# Mutating a minibinder against a Pontibacillus YhcU family protein

Target, a YhcU family protein from Pontibacillus: MKIVTASTPEQQEYVRSTVRYFYNNLFPCFFSSSYINDLHNLEVLQVTHIEDFTLKEIMEITAALQTLQSILECLIDGAHILEYKQAFQNNQRILEKHFIHFPFRCEDFQKINPTDYNLFMSQPENKWLI

Starting binder: MEELEKKLEEVLDKLLDEDDEEINEVLEKYFDYVMDHYKDVYEDMKKNASKKALERFAKKAKKNYAIALIIIKKSLKKAKQ

Predicted structure:
């Protein structure tokens, strides 16, 4: 029996797709377009080295991203970030362990006013504002 | 917690292939990791978060982890082809 040890292109693309979802759908609910551009220039969530990961490593990264995505989605729905602080920090550490920068304080997501921004960003043709 | 475990177990059961034990073994290892990871997150939240916050998280996580499992199965099957 062979044990698969390398990540596959499909797993790698899922991670990239998740990072695009953070930038296109999650970050705009909390940050201005100018700040999001700064995050991009600082290589936040950059995964250009993703092809070097083993299966185990990409499993860890995927689980961490899905946990953080779930937390941010809860915040968009009106939850308070302090309820999720430990989970946020734990999964942030997993990403940083794999050299995927997520340099946020939990408090950076406290400014939730998603109604105007979410309404605008939920329209598919408004991608040009990102 | 029980709802998320049941949902993810249902997804895993549908993904298991009786004819490919190698894929099933790797997929079960992945499922075990995801469940252990989620259990750790859940227990931390249970101590520090309201029941409402925990229920909100579990609802989001149920969907997001299920999608991840489906994609991992597809990727493992394609890699063997």
């Amino acid at each position: 029996m062979k044990i698969v040890t390398a990540s596959t292109p499909e797993q790698q693309e899922y991670v990239r797709s998740t990072v695009r979802y953070f930038y296109n759908n999650l970050f705009p609910c909390f940050f201005s377009s100018s700040y999001i551009n700064d995050l991009h220039n600082l290589e936040v969530l950059q995964v250009t080295h993703i092809e070097d990961f083993t299966l185990k490593e990409i499993m860890e990264i995927t689980a961490a991203l899905q946990t953080l995505q779930s937390i941010l989605e809860c915040l968009i729905d009106g939850a308070h970030i302090l309820e999720y602080k430990q989970a946020f920090q734990n999964n942030q550490r997993i990403l940083e362990k794999h050299f995927i920068h997520f340099p946020f304080r939990c408090e950076d997501f406290q400014k939730i006013n998603p109604t105007d921004y979410n309404l605008f960003m939920s329209q598919p043709e408004n991608k040009w504002l990102i | 917690m029980e709802e998320l475990e049941k949902k993810l177990e249902e997804v895993l059961d549908k993904l298991l292939d009786e004819d490919d034990e190698e894929i099933n073994e790797v997929l079960e290892k992945y499922f075990d990791y995801v469940m252990d990871h989620y259990k750790d997150v859940y227990e931390d939240m249970k101590k520090n978060a309201s029941k409402k916050a925990l229920e909100r998280f579990a609802k989001k996580a149920k969907k997001n982890y299920a999608i991840a499992l489906i994609i991992i199965k597809k990727s493992l099957k394609k890699a063997k082809q």

Every structure and effect on binding described here comes from computation, not experiment.

## K60E and I72R

Would you expect K to E at position 60 and I to R at position 72 to loosen the binder's hold?

Prediction: Yes, greatly, so the starting sequence remains the working design. Binder K60 forms a salt bridge with target D77 and lies against E73, so glutamate there probably meets repulsion. The candidate cannot be placed reliably, leaving each mutation's role uncertain.

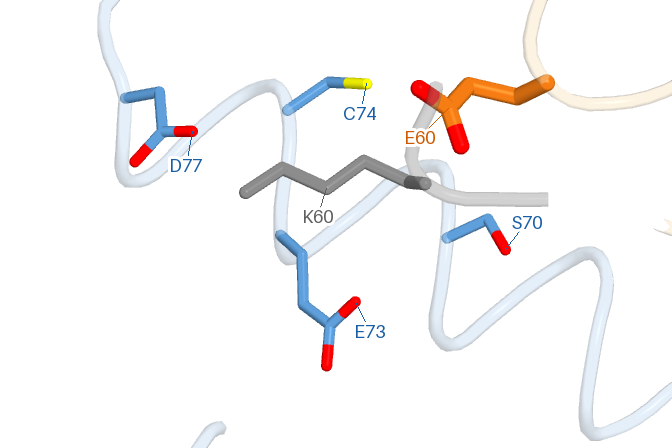
K60E overlaid on the earlier pose, with the old side chain gray, the new orange, and target S70, E73, C74 and D77 blue. Each close-up shows one of several predicted models, with close polar atoms joined by dashes; the discussion ignores those that don't recur across predictions.

## A68S and I71K

Tighter or looser binding after A to S at position 68 and I to K at position 71?

Prediction: Tighter, and both mutations are kept. Both positions touch target Y14 before and after becoming more polar, so the contacts do not explain the gain.

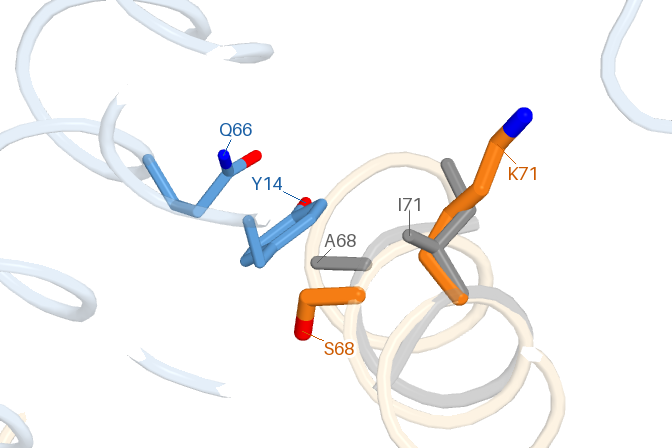
A68S and I71K near target Y14 and Q66, with the old binder overlaid on the new pose.

## I72F and A79M

Do I to F at position 72 and A to M at position 79 make a better binder?

Prediction: Yes, and both carry forward. Position 72 trades target Y14 for Q11, L55 and M59, while position 79, formerly just grazing target E10, reaches I3 and T8. The larger side chains plausibly bury more hydrophobic surface.

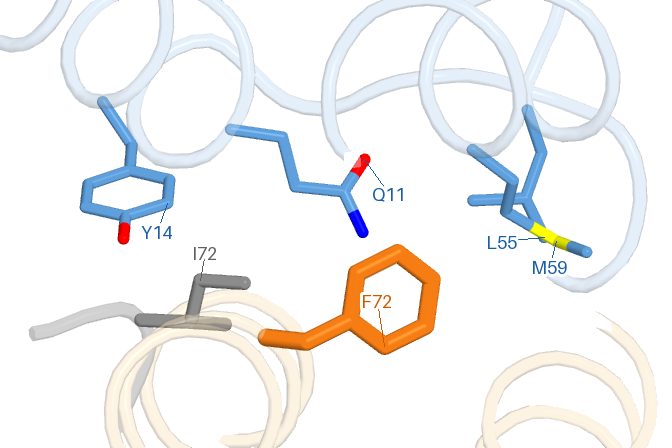
I72F with target Q11, Y14, L55 and M59.

## K60Y and S75A

Is the candidate with K to Y at position 60 and S to A at position 75 better than the working design?

Prediction: Yes, and it takes over. Tyrosine gives up the salt bridge but lies along target S70, E73, C74 and D77, while binder R56 and K63 now pair with D77 and E73, respectively. That arrangement may provide both packing and charge pairing. Alanine stays against target E10 and Q11 without serine's hydrogen bond.

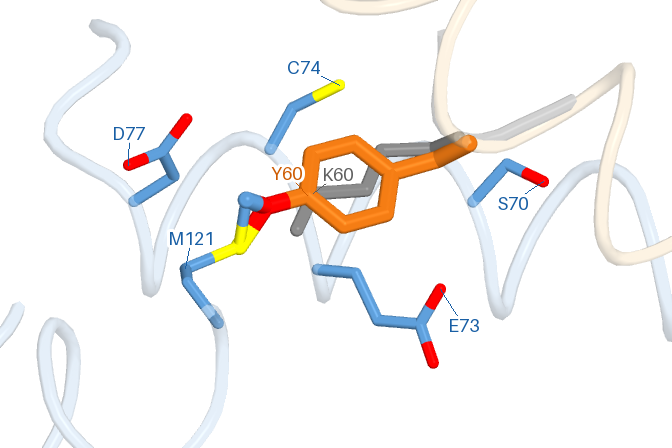
K60Y near target S70, E73, C74 and D77, with the old binder overlaid on the new pose.

## N64K and A75L

Does the binder lose affinity with N to K at position 64 and A to L at position 75?

Prediction: Yes, a great deal, so neither is kept. Lysine exchanges asparagine's hydrogen bonds to target Q69, S70 and E73 for a salt bridge with E73, which binder K63 loses. This looks like a poor trade, though leucine, still against target E10 and Q11, may contribute.

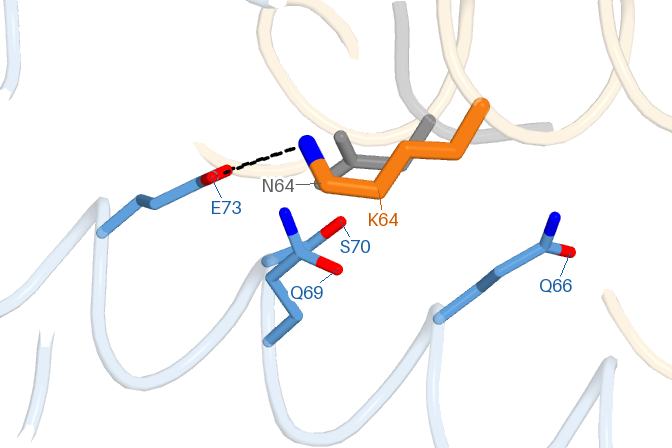
N64K with target Q66, Q69, S70 and E73.

## R56K and Y60K

What is the binding outcome of R to K at position 56 and Y to K at position 60?

Prediction: A reduction, and both are dropped. The salt bridge to target D77 moves from position 56 to 60, and binder K56 hydrogen-bonds to D77's backbone. Losing the tyrosine's broad ring may be the cost.

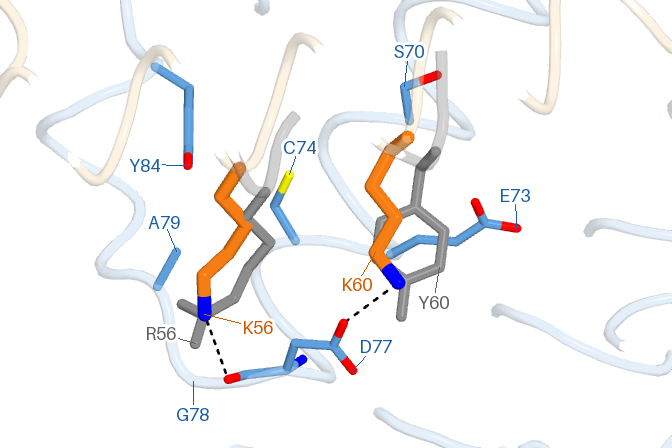
R56K and Y60K with target S70, E73, C74, D77 and A79.

## A61Q and N64K

Would you expect A to Q at position 61 and N to K at position 64 to loosen the hold?

Prediction: Yes, sharply, so the working design stands. Glutamine adds a hydrogen bond to target S70. Lysine bonds with target S70 and E73 but lacks asparagine's hydrogen bond to Q69. Suspicion again falls on replacing binder N64, without isolating it.

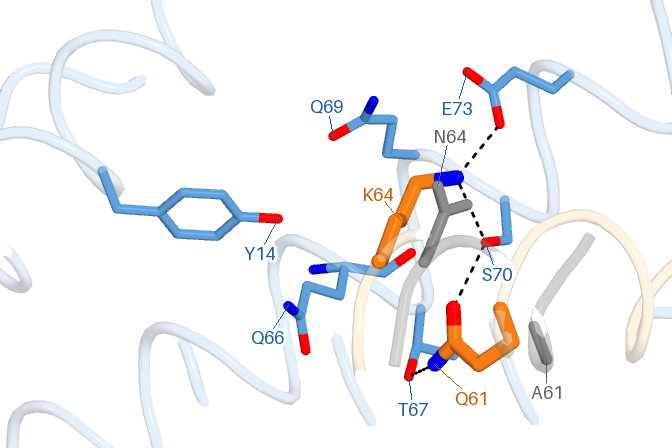
A61Q and N64K with target Q66, Q69, S70 and E73.

## D44M and N64S

Tighter or looser after D to M at position 44 and N to S at position 64?

Prediction: Much looser, and neither stays. Methionine extends the contact with target Q86 to A87 and N90, but serine loses all of asparagine's hydrogen bonds, probably because it is too short.

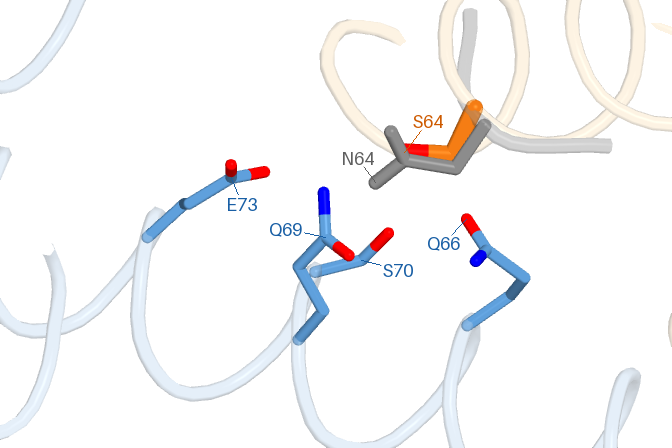
N64S with target Q66, Q69, S70 and E73.

## R56D and A61I

Do R to D at position 56 and A to I at position 61 improve the binder?

Prediction: No, they worsen it and are discarded. Aspartate loses arginine's packing and salt bridge, and may be repelled by target D77. Isoleucine makes fuller contact with target S70, but its separate effect is unknown.

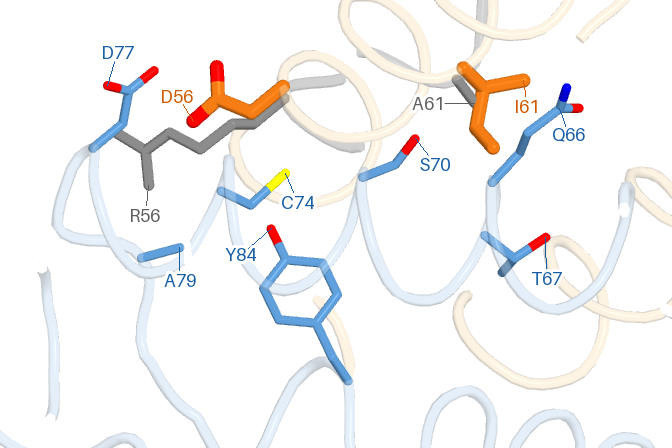
R56D and A61I with target S70, C74, D77 and A79.

## K63F and A75H

Does the candidate with K to F at position 63 and A to H at position 75 outperform the working design?

Prediction: No, they are on par, and the working design stays. Phenylalanine swaps the salt bridge with target E73 for contact with P124, K127 and W128. Histidine leaves target Q11 for E13, Y14 and E10's backbone. Gains and losses may cancel.

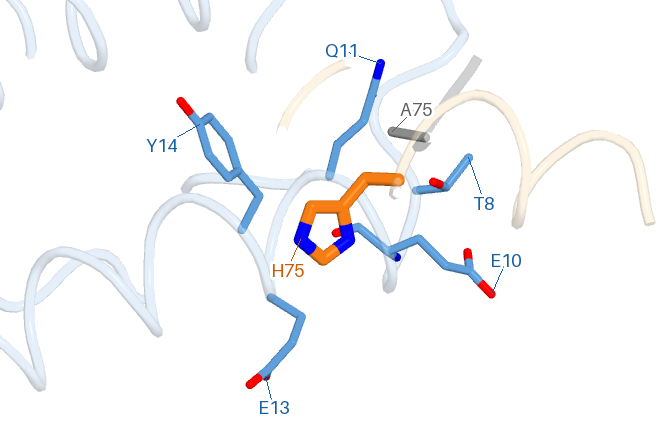
A75H with target E10, Q11, E13 and Y14.

## I67R and K71Q

Is affinity lost with I to R at position 67 and K to Q at position 71?

Prediction: No, it is roughly preserved, though neither is adopted. Position 67 moves from target L129 to Y14, which position 71 still touches. That ring seems to accept varied neighbours.

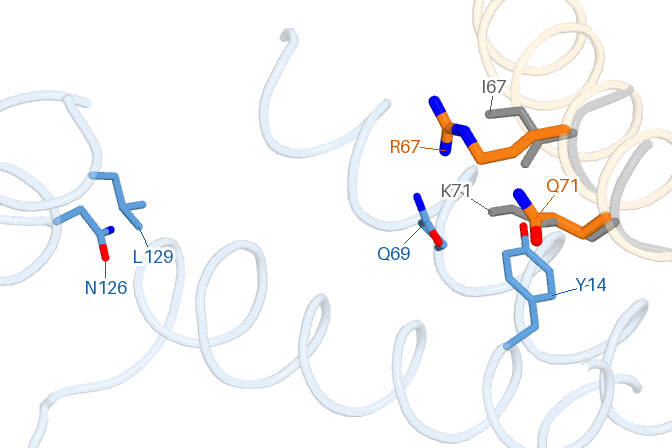
I67R and K71Q with target Y14 and L129.

## A49L

What happens to binding with A to L at position 49?

Prediction: A large reduction, so alanine stays. Either residue touches target E83, but binder S50 loses its backbone hydrogen bond to E83, suggesting that leucine's bulk displaces this loop.

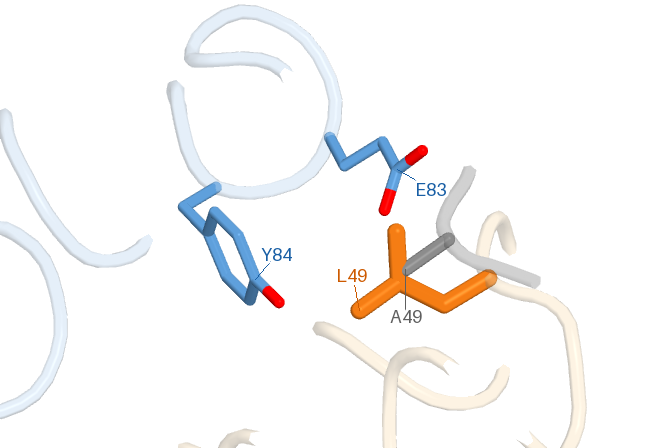
A49L with target E83 and Y84.

## A53W and Y60R

Would you expect A to W at position 53 and Y to R at position 60 to loosen the hold?

Prediction: Yes, it loosens, and both are dropped. Tryptophan adds contact with target D77, G78 and A79, and arginine forms salt bridges with E73 and D77. However, binder S50 loses a hydrogen bond and K63 its salt bridge, so the new contacts may displace better ones.

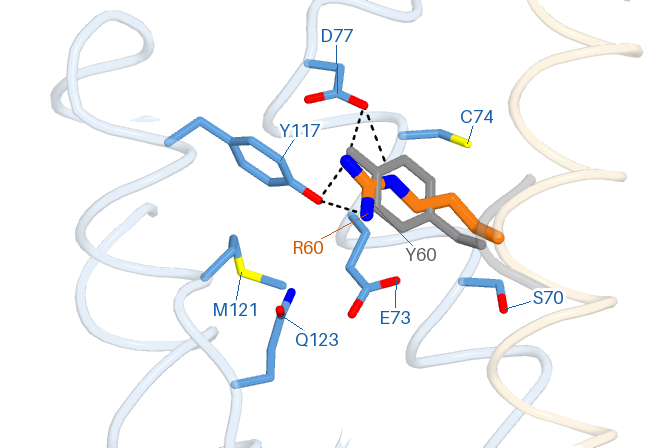
Y60R with target S70, E73, D77 and Y117.

## A75Y

Tighter or looser after A to Y at position 75?

Prediction: Looser, so alanine remains. Tyrosine keeps target E10 and Q11 and adds Y14, while binder I70 loses target W128. The contacts offer no clear cause, and histidine's earlier tolerance in a pair cautions against blaming size alone.

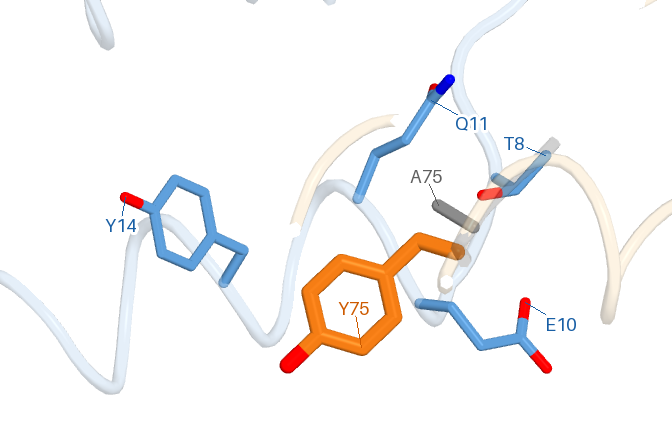
A75Y with target E10, Q11 and Y14.

## V41I

Does V to I at position 41 make a better binder?

Prediction: Yes, and it joins the working design. On the binder's second helix, valine only skims target T67, A87 and N91, whereas isoleucine rests against A87. Its extra carbon probably fills a small gap.

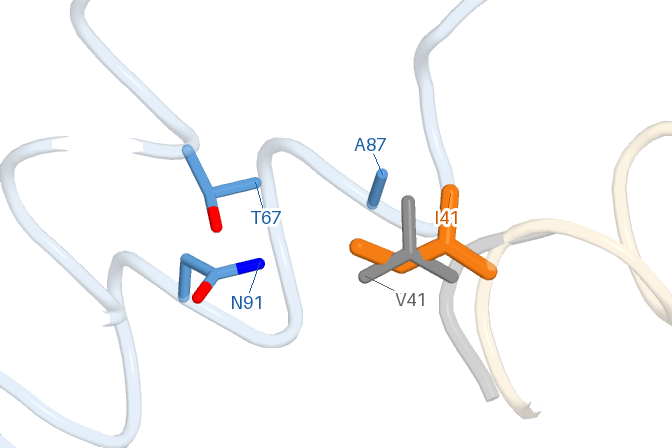
V41I with target T67, A87 and N91.

## R56L

Is the candidate with R to L at position 56 better than the working design?

Prediction: No, they are about level, and arginine stays. Leucine still touches target C74 and D77 without a salt bridge, suggesting that this charge pair is dispensable.

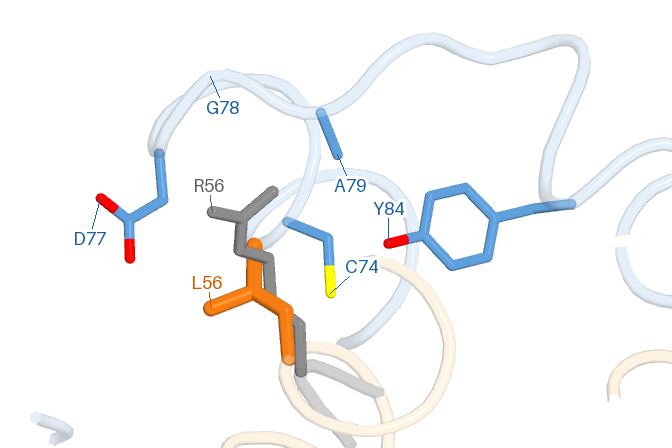
R56L with target C74, D77 and A79.

## Y65I

Does Y to I at position 65 cost affinity?

Prediction: Yes, so tyrosine is retained. It lies against target Q66 and hydrogen-bonds to T67. Isoleucine, shorter and without a hydroxyl, hardly reaches Q66, which likely explains the loss.

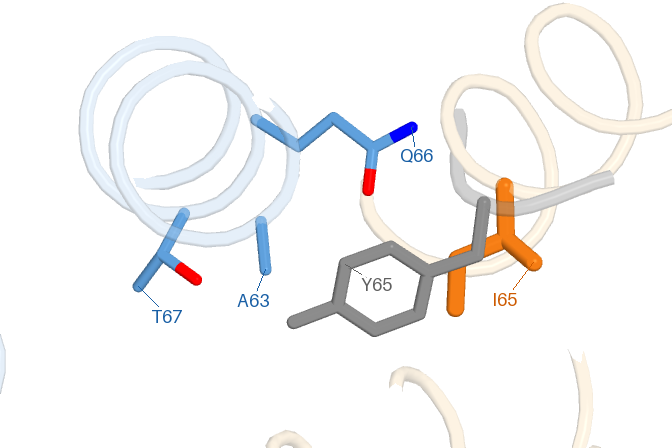
Y65I with target A63, Q66 and T67.

## The resulting design

The best design combines V41I, K60Y, A68S, I71K, I72F, S75A and A79M, and is predicted to bind far better than the start, with a confidently modelled interface.

Its sequence: MEELEKKLEEVLDKLLDEDDEEINEVLEKYFDYVMDHYKDIYEDMKKNASKKALERFAKYAKKNYAISLIKFKKALKKMKQ

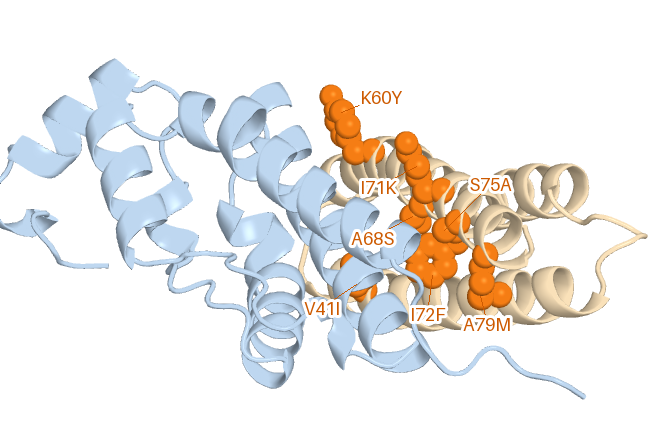
The final complex, with the target pale blue, the binder pale orange and mutated side chains as orange spheres.

## What does this target want from a binder?

Along the binder's third helix, the predictions favor tyrosine at 60 against target S70, E73, C74 and D77, asparagine at 64 bonding to Q69, S70 and E73, and tyrosine at 65 reaching T67. Further along, they favor hydrophobic bulk, with phenylalanine at 72 near target M59 and methionine at 79 near V4 and T8. Serine at 68 and lysine at 71 suit target Y14. Except at 65, this evidence comes from paired mutations.

On the second helix, isoleucine is preferred at 41, against target A87. Binder Y30, Y33, H37 and F57 also line the modelled interface but are untested.

The predictions disfavor leucine at 49, tyrosine at 75, isoleucine at 65 and, probably, replacing N64 or placing acidic side chains near target E73 and D77. Extra contacts or salt bridges alone do not ensure better predicted binding, especially when existing hydrogen bonds are lost.